The starting design is a 120-residue nanobody (VHH) directed at human probable carboxypeptidase X1 (CPXM1), and modelling finds no reliable way to seat it on that target. All structures and outcomes here are computed, not measured.

Target sequence: TGCPPLGLESLRVSDSRLEASSSQSFGLGPHRGRLNIQSGLEDGDLYDGAWCAEEQDADPWFQVDAGHPTRFSGVITQGRNSVWRYDWVTSYKVQFSNDSRTWWGSRNHSSGMDAVFPANSDPETPVLNLLPEPQVARFIRLLPQTWLQGGAPCLRAEILAC

Starting binder: EVQLLESGGGEVQPGGSLRLSCAASGFTFSSYAISWYRQAPGKQREWVSTIYSGGKTNYAESVKGRFTISRDNAKNTLYLQMSSLRAEDTAVYYCARHGSKGSWYAFDYWGQGTLVTVKP

In silico complex, binder last:
Amino acid sequence: TGCPPLGLESLRVSDSRLEASSSQSFGLGPHRGRLNIQSGLEDGDLYDGAWCAEEQDADPWFQVDAGHPTRFSGVITQGRNSVWRYDWVTSYKVQFSNDSRTWWGSRNHSSGMDAVFPANSDPETPVLNLLPEPQVARFIRLLPQTWLQGGAPCLRAEILAC
Amino acid sequence: EVQLLESGGGEVQPGGSLRLSCAASGFTFSSYAISWYRQAPGKQREWVSTIYSGGKTNYAESVKGRFTISRDNAKNTLYLQMSSLRAEDTAVYYCARHGSKGSWYAFDYWGQGTLVTVKP
């Protein structure tokens, strides 16, 4: 009855379909931005527990290529699972594209302005946001707007699609 | 100033129990993973247990089932409950804060240690 997950958590969406505006390190790259992914326990391993953009990135985004036109209906986010530091996004916008060049935003239905979705307030609790209107597109971007003060924009995600 | 102060060490008989404490100050304790390490005379420092910011725990195989790590974020205190103690558990026990991102070492601050002696 609800739309199923696209497959970030399950690895049905391969690493090659995930991109980001920037990453603090390989171990915090977009391939780690998968819902429920867990950090490795050794300092210096390449398996941190989220995607994290660079602190200097003025316009951070996390992008998923579904590979074909897909009806996107919702987004689930978590913060960063880490051995030494938690971080999390507290709000984000969502954009869509068919070619990864021209983007349009999810709109607040009543106002017509870009929707801003409340995100996380701790590192682990997943937060679901249903899109005001499902969108048919190939690419979806999450664009962090605010995050933990003094931290960095970090997230793990799953996408719901029918 | 970051400080980590261990306490609770002492002498105990085999099979006995001790509870170690590590009082933390000078940083946001709840945001960091903290570990226990130990060093027996003439041996290298050995990892014992880690507790992560969300409360998940991990243990060295040699102490699983006998030691329990916990934290009280309201009191900025890390604990290690040790039971079924054996002679090979004799060591100086240290708490250590995990390093920030980009550190070349696992830990950036260590306590002074507390001695645990399991009598023969």

Numbering runs sequentially along each chain, without an antibody scheme. Mutations are always in the binder, each made on the best design so far, called the reference.

## Design 1

Problem: S100Y/K101P puts an aromatic ring and a rigid proline into CDR3. Does it change the binder's predicted fit?

Solution: No, it fares just as poorly. Neither version has dependable contacts, and the starting design remains the reference.

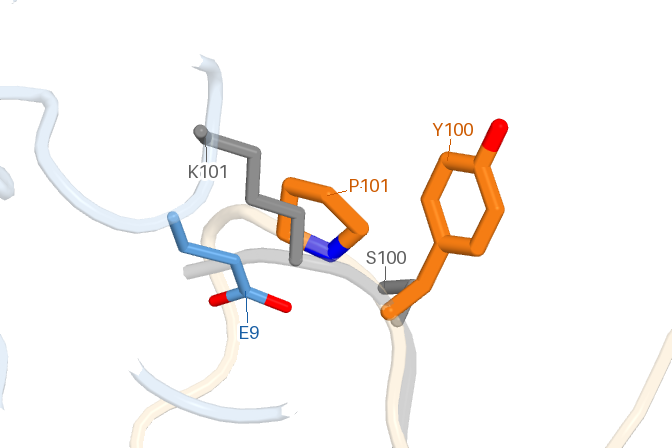
S100Y/K101P near target E9, with the old binder overlaid on the new pose, old side chains gray, new ones orange and target residues blue. Each close-up shows one of several predicted models, with close polar atoms joined by dashes; the text follows the consensus of the predictions, so the two can differ.

## Design 2

Problem: If the binder carried T50R/S53T/K101P, altering CDR2 and CDR3, would predicted binding get stronger?

Solution: No, it would stay equally poor. The binder's placement is still uncertain, and the mutations are dropped.

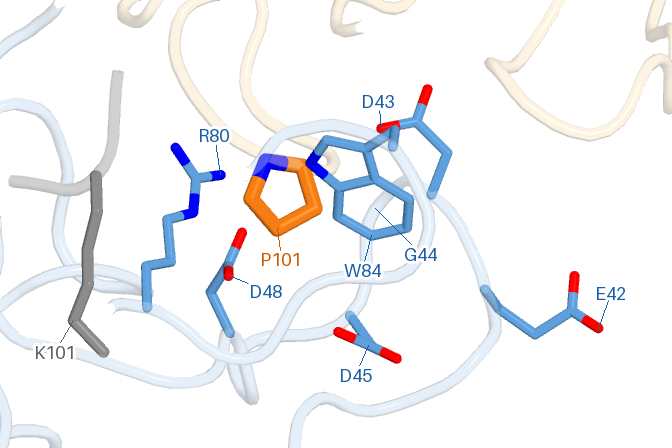
K101P with target D43, D45, R80 and W84, the old binder overlaid on the new pose.

## Design 3

Problem: S53M/H98M/S103Y adds hydrophobic surface to CDR2 and CDR3. Does it make a better predicted binder?

Solution: No, it is no different. No convincing binding mode appears, and the reference stands.

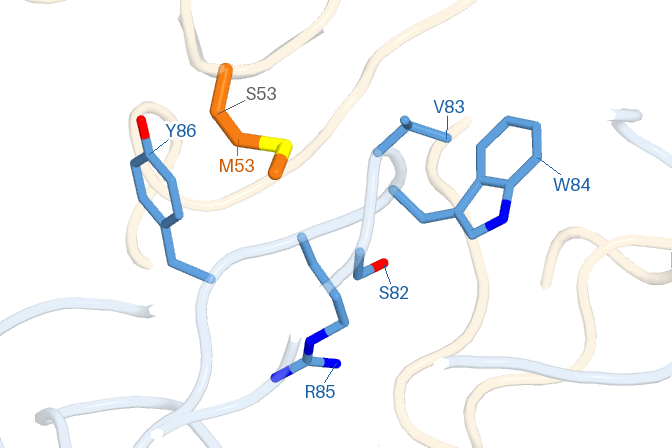
S53M with target S82 through Y86, the old binder overlaid on the new pose.

## Design 4

Problem: What happens to predicted affinity when G99V/K101T/W104T brings three β-branched residues into CDR3?

Solution: It stays just as poor, with no trustworthy interface to interpret. These mutations are left behind.

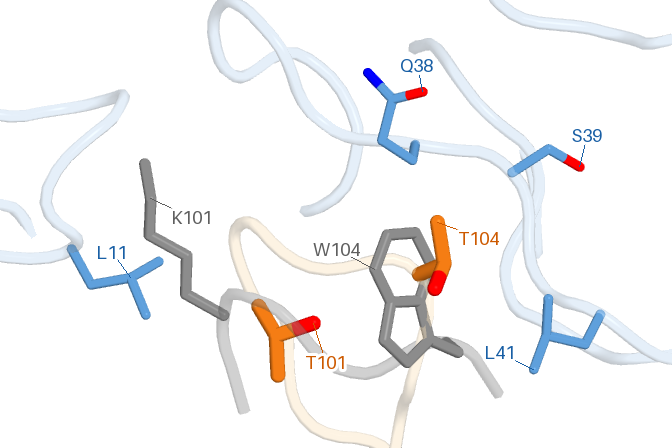
K101T/W104T with target L11, Q38, S39 and L41, the old binder overlaid on the new pose.

## Design 5

Problem: Does S31H/S53T/K56R/K101P, spanning all three CDRs, alter the binder's predicted prospects?

Solution: No, it only keeps pace with the starting design. Its position remains unresolved, and nothing is carried forward.

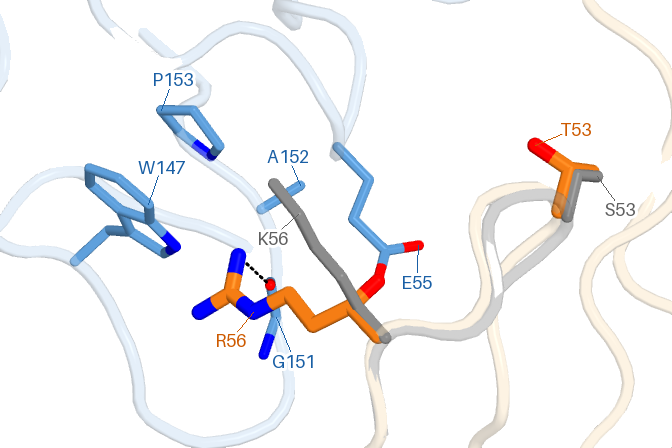
S53T/K56R with target E55, W147 and A152, the old binder overlaid on the new pose.

## Design 6

Problem: S31H/S53T/G99D changes one small residue in each CDR, none with an established contact. Would predicted binding get stronger?

Solution: Yes, far stronger, and this becomes the reference. The binder now settles on a target loop. Its H31 makes a backbone-to-backbone hydrogen bond with target Y86 and rests against target Y86 and L148. Binder T53 hydrogen-bonds to the backbone of target V83 through both its main chain and its hydroxyl, and touches target V83, R85 and Y86. Binder D99 has no lasting contact.

Backbone pairing plausibly fixes the pose, but no single mutation earns the credit. S31H/S53T was also present in design 5, so the accompanying residues seem to matter.

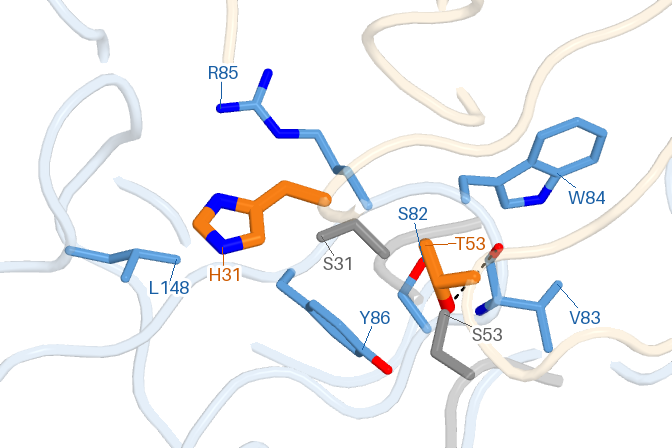
S31H/S53T with target S82 through Y86 and L148.

## Design 7

Problem: In CDR1, H31 pairs with the backbone of target Y86 and touches target Y86 and L148. Does H31Y make a better predicted binder?

Solution: No, it is about the same, so histidine stays. Tyrosine repeats those contacts, suggesting that either ring serves. Binder T50 gains contact with target W84, and binder D99 with target R80 and R85, without evident benefit.

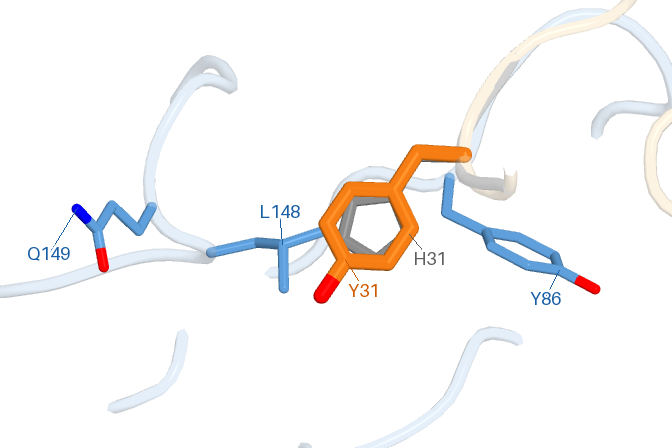
H31Y with target Y86, L148 and Q149.

## Design 8

Problem: In CDR2, T50 only grazes target W84. What happens to affinity with T50R?

Solution: Predicted affinity rises sharply, and the mutation is kept. Arginine forms a salt bridge with target D43 and lies against target W84. Its length and positive charge probably supply what the short, neutral threonine cannot. T50R did not rescue design 2, so it seems to need an already seated binder.

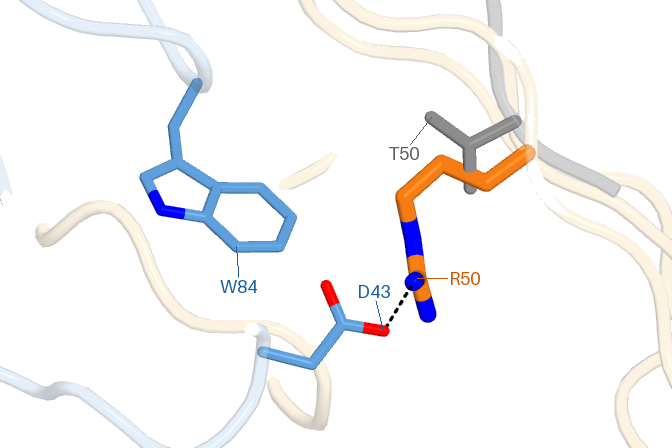
T50R with target D43 and W84.

## Design 9

Problem: In CDR2, K56 brushes target L41. In CDR3, S100 hydrogen-bonds to target Q24 and R80 and touches target R85, W104 lies against target D43 and W84, and Y105 has no steady partner. Does K56R/S100Y/W104Y/Y105D undermine the reference?

Solution: No, it builds on it, improving predicted binding, and all four mutations are kept. Binder R56 hydrogen-bonds to the backbone of target L41. Binder Y100 keeps its backbone bond to target R80 and packs against target Q24, R85 and A152. Binder Y104 retains the tryptophan's partners, while binder D105 stays unengaged. The new hydrogen bond and broader packing may both help, but their shares cannot be separated.

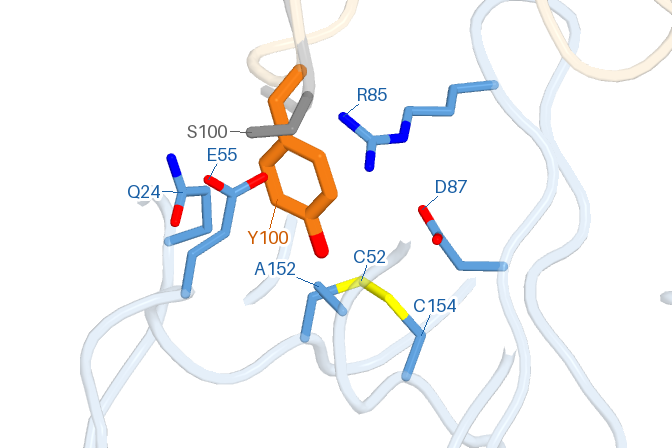
S100Y with target Q24, E55, R85 and A152.

## Design 10

Problem: In CDR2, N58 makes only glancing contact with target D43. If the binder carried N58K, would binding get stronger?

Solution: No, predicted binding would stay about the same, and asparagine is retained. Lysine does touch target D43 and form a salt bridge with it. That carboxylate already pairs with binder R50, so a second positive charge may add little.

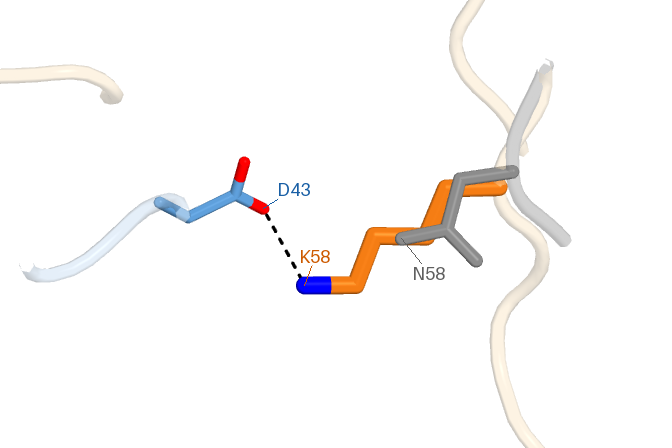
N58K with target D43.

## Design 11

Problem: In CDR3, Y104 rests against target D43 and W84. Does Y104M make a better binder?

Solution: No, it is predicted to make a worse one, so tyrosine stays. Methionine touches the same residues, and binder Y100 even gains hydrogen bonds to target Q24 and E55. The contacts do not explain the decline, though a flat ring, whether tyrosine or tryptophan, may fit better than a flexible chain.

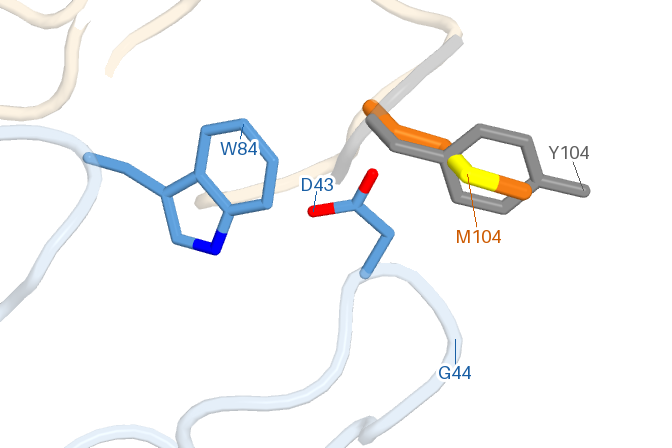
Y104M with target D43, G44 and W84.

## Design 12

Problem: In CDR3, Y100 touches target Q24, R85 and A152 and bonds through its backbone to target R80, while binder K101 has no stable contact. What happens to affinity with Y100W/K101P?

Solution: Predicted affinity rises slightly, giving a new reference with a rearranged CDR3. Binder W100 nestles among target G27, L28, L46, Y47, D48 and W84, and binder P101 also meets target W84. Binder Y104 leaves target D43 and W84 for target Q24 and S25, and the backbone of binder G102 hydrogen-bonds to target S25.

The large indole probably suits this partly hydrophobic patch, while proline may steady the loop. Trading away old contacts could explain the small gain, and neither mutation is tested alone.

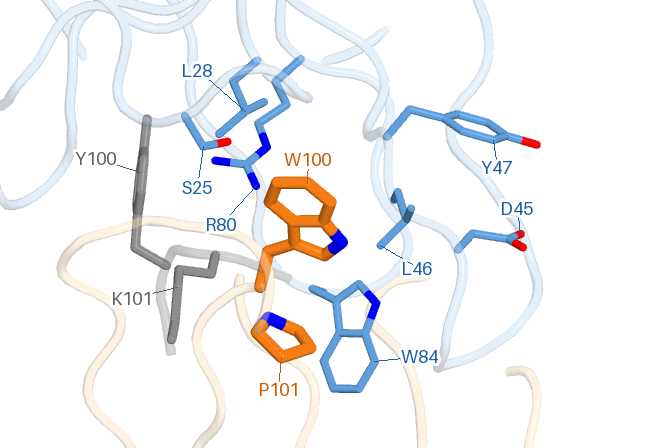
Y100W/K101P with target L28, L46, Y47 and W84, the old binder overlaid on the new pose.

## Design 13

Problem: Binder H31 now touches target W88 as well as Y86 and L148, and keeps its backbone bond to target Y86. Does H31Y undermine this arrangement?

Solution: No, it slightly improves predicted binding and is kept. Tyrosine has the same partners, so the contacts offer no clear explanation. Its larger ring may fit a little better with target W88 within reach, which would agree with the neutral result in design 7.

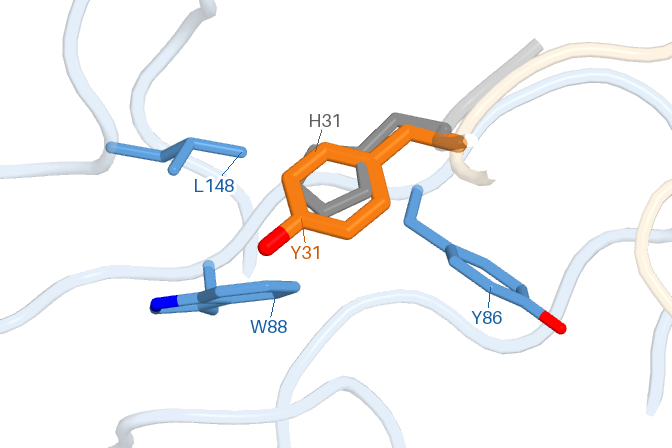
H31Y with target Y86, W88 and L148.

## Design 14

Problem: In CDR1, S30 skims target Y86. In CDR2, T53 hydrogen-bonds to the backbone of target S82 and V83 and touches target V83, W84 and Y86. If the binder carried S30I/T53I, would binding get stronger?

Solution: No, predicted binding would weaken greatly, and the reference stands. Binder I30 still hardly reaches target Y86. Binder I53 keeps its backbone pairing and packs along target V83 through Y86, but the side-chain hydrogen bonds vanish. Losing the threonine hydroxyl is the likeliest cause, although the two mutations are not separated.

Elsewhere, binder Y31 loses target W88, binder H98 loses target W84, and binder D105 approaches the similarly charged target E54. A new hydrogen bond from binder Y32 to the backbone of target G150 apparently cannot compensate.

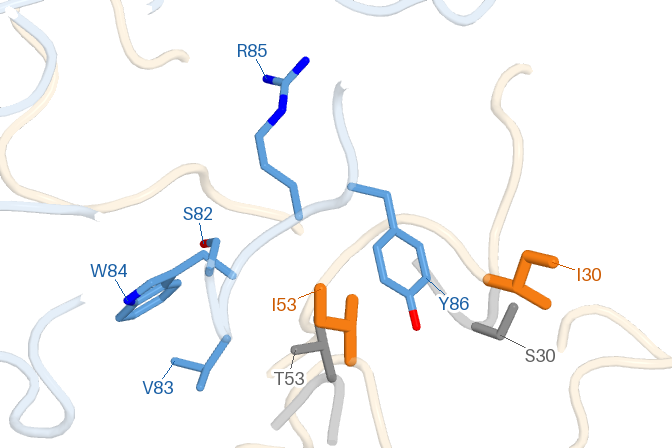
S30I/T53I with target S82 through Y86.

## Design 15

Problem: In CDR2, Y52 hydrogen-bonds to target D43 and lies against target V83 and W84. Does Y52T make a better binder?

Solution: No, the prediction is a far worse one, and tyrosine is retained. Threonine reaches only target V83. Binder T53 also loses its side-chain bond to target V83 and its contact with target W84, and binder R56 releases target L41. Binder W100 gains a hydrogen bond to target S25, but binder D105 nears the negative target D43. Tyrosine thus seems both to bridge two target loops and to support its CDR2 neighbours.

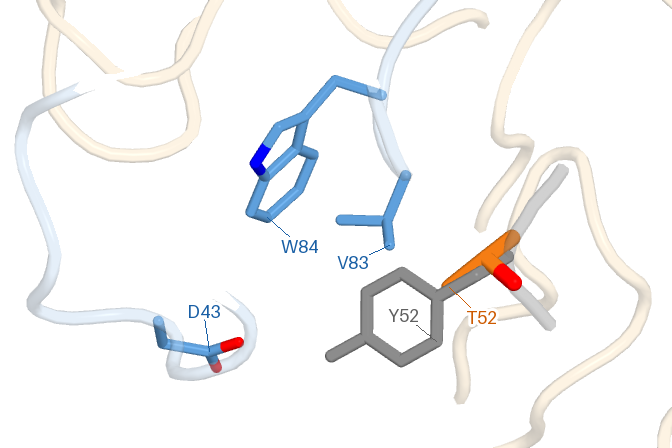
Y52T with target D43, V83 and W84.

## What this target wants

The best design overall is design 13, which carries S31Y/T50R/S53T/K56R/G99D/S100W/K101P/W104Y/Y105D. It is predicted to bind far better than the starting design, with a confidently modelled interface.

Final binder: EVQLLESGGGEVQPGGSLRLSCAASGFTFSYYAISWYRQAPGKQREWVSRIYTGGRTNYAESVKGRFTISRDNAKNTLYLQMSSLRAEDTAVYYCARHDWPGSYDAFDYWGQGTLVTVKP

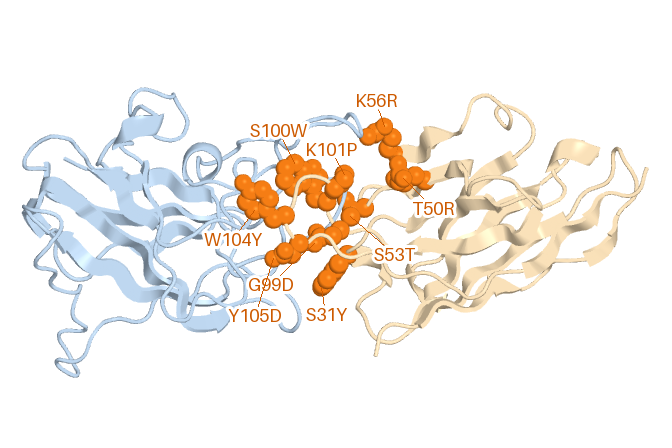
The final complex, with the target pale blue, the binder pale orange and side chains that differ from the start as orange spheres.

The predictions favor a binder that grips the target's S82–Y86 loop by its backbone, with binder Y31, A33 and T53 pairing with target Y86, W84 and V83 respectively. Target W84 is the hub, surrounded by binder A33, R50, Y52, T53, H98, W100 and P101.

In the binder, the clearest preferences lie in CDR2: a long positive side chain at 50 to pair with target D43, tyrosine at 52 to combine packing with a hydrogen bond, and probably a small hydroxyl-bearing residue such as threonine at 53. Smaller predicted gains come from tyrosine at 31 and the tryptophan–proline pair at 100 and 101. Binder R56 bonds to target L41, and binder D99 forms a salt bridge with target R85, though neither contribution is isolated.

The predictions disfavor shortening binder Y52 to threonine, placing isoleucines at 30 and 53 together and, at least in the earlier CDR3 arrangement, swapping the ring at 104 for methionine. A second positive charge beside target D43 brings no expected benefit.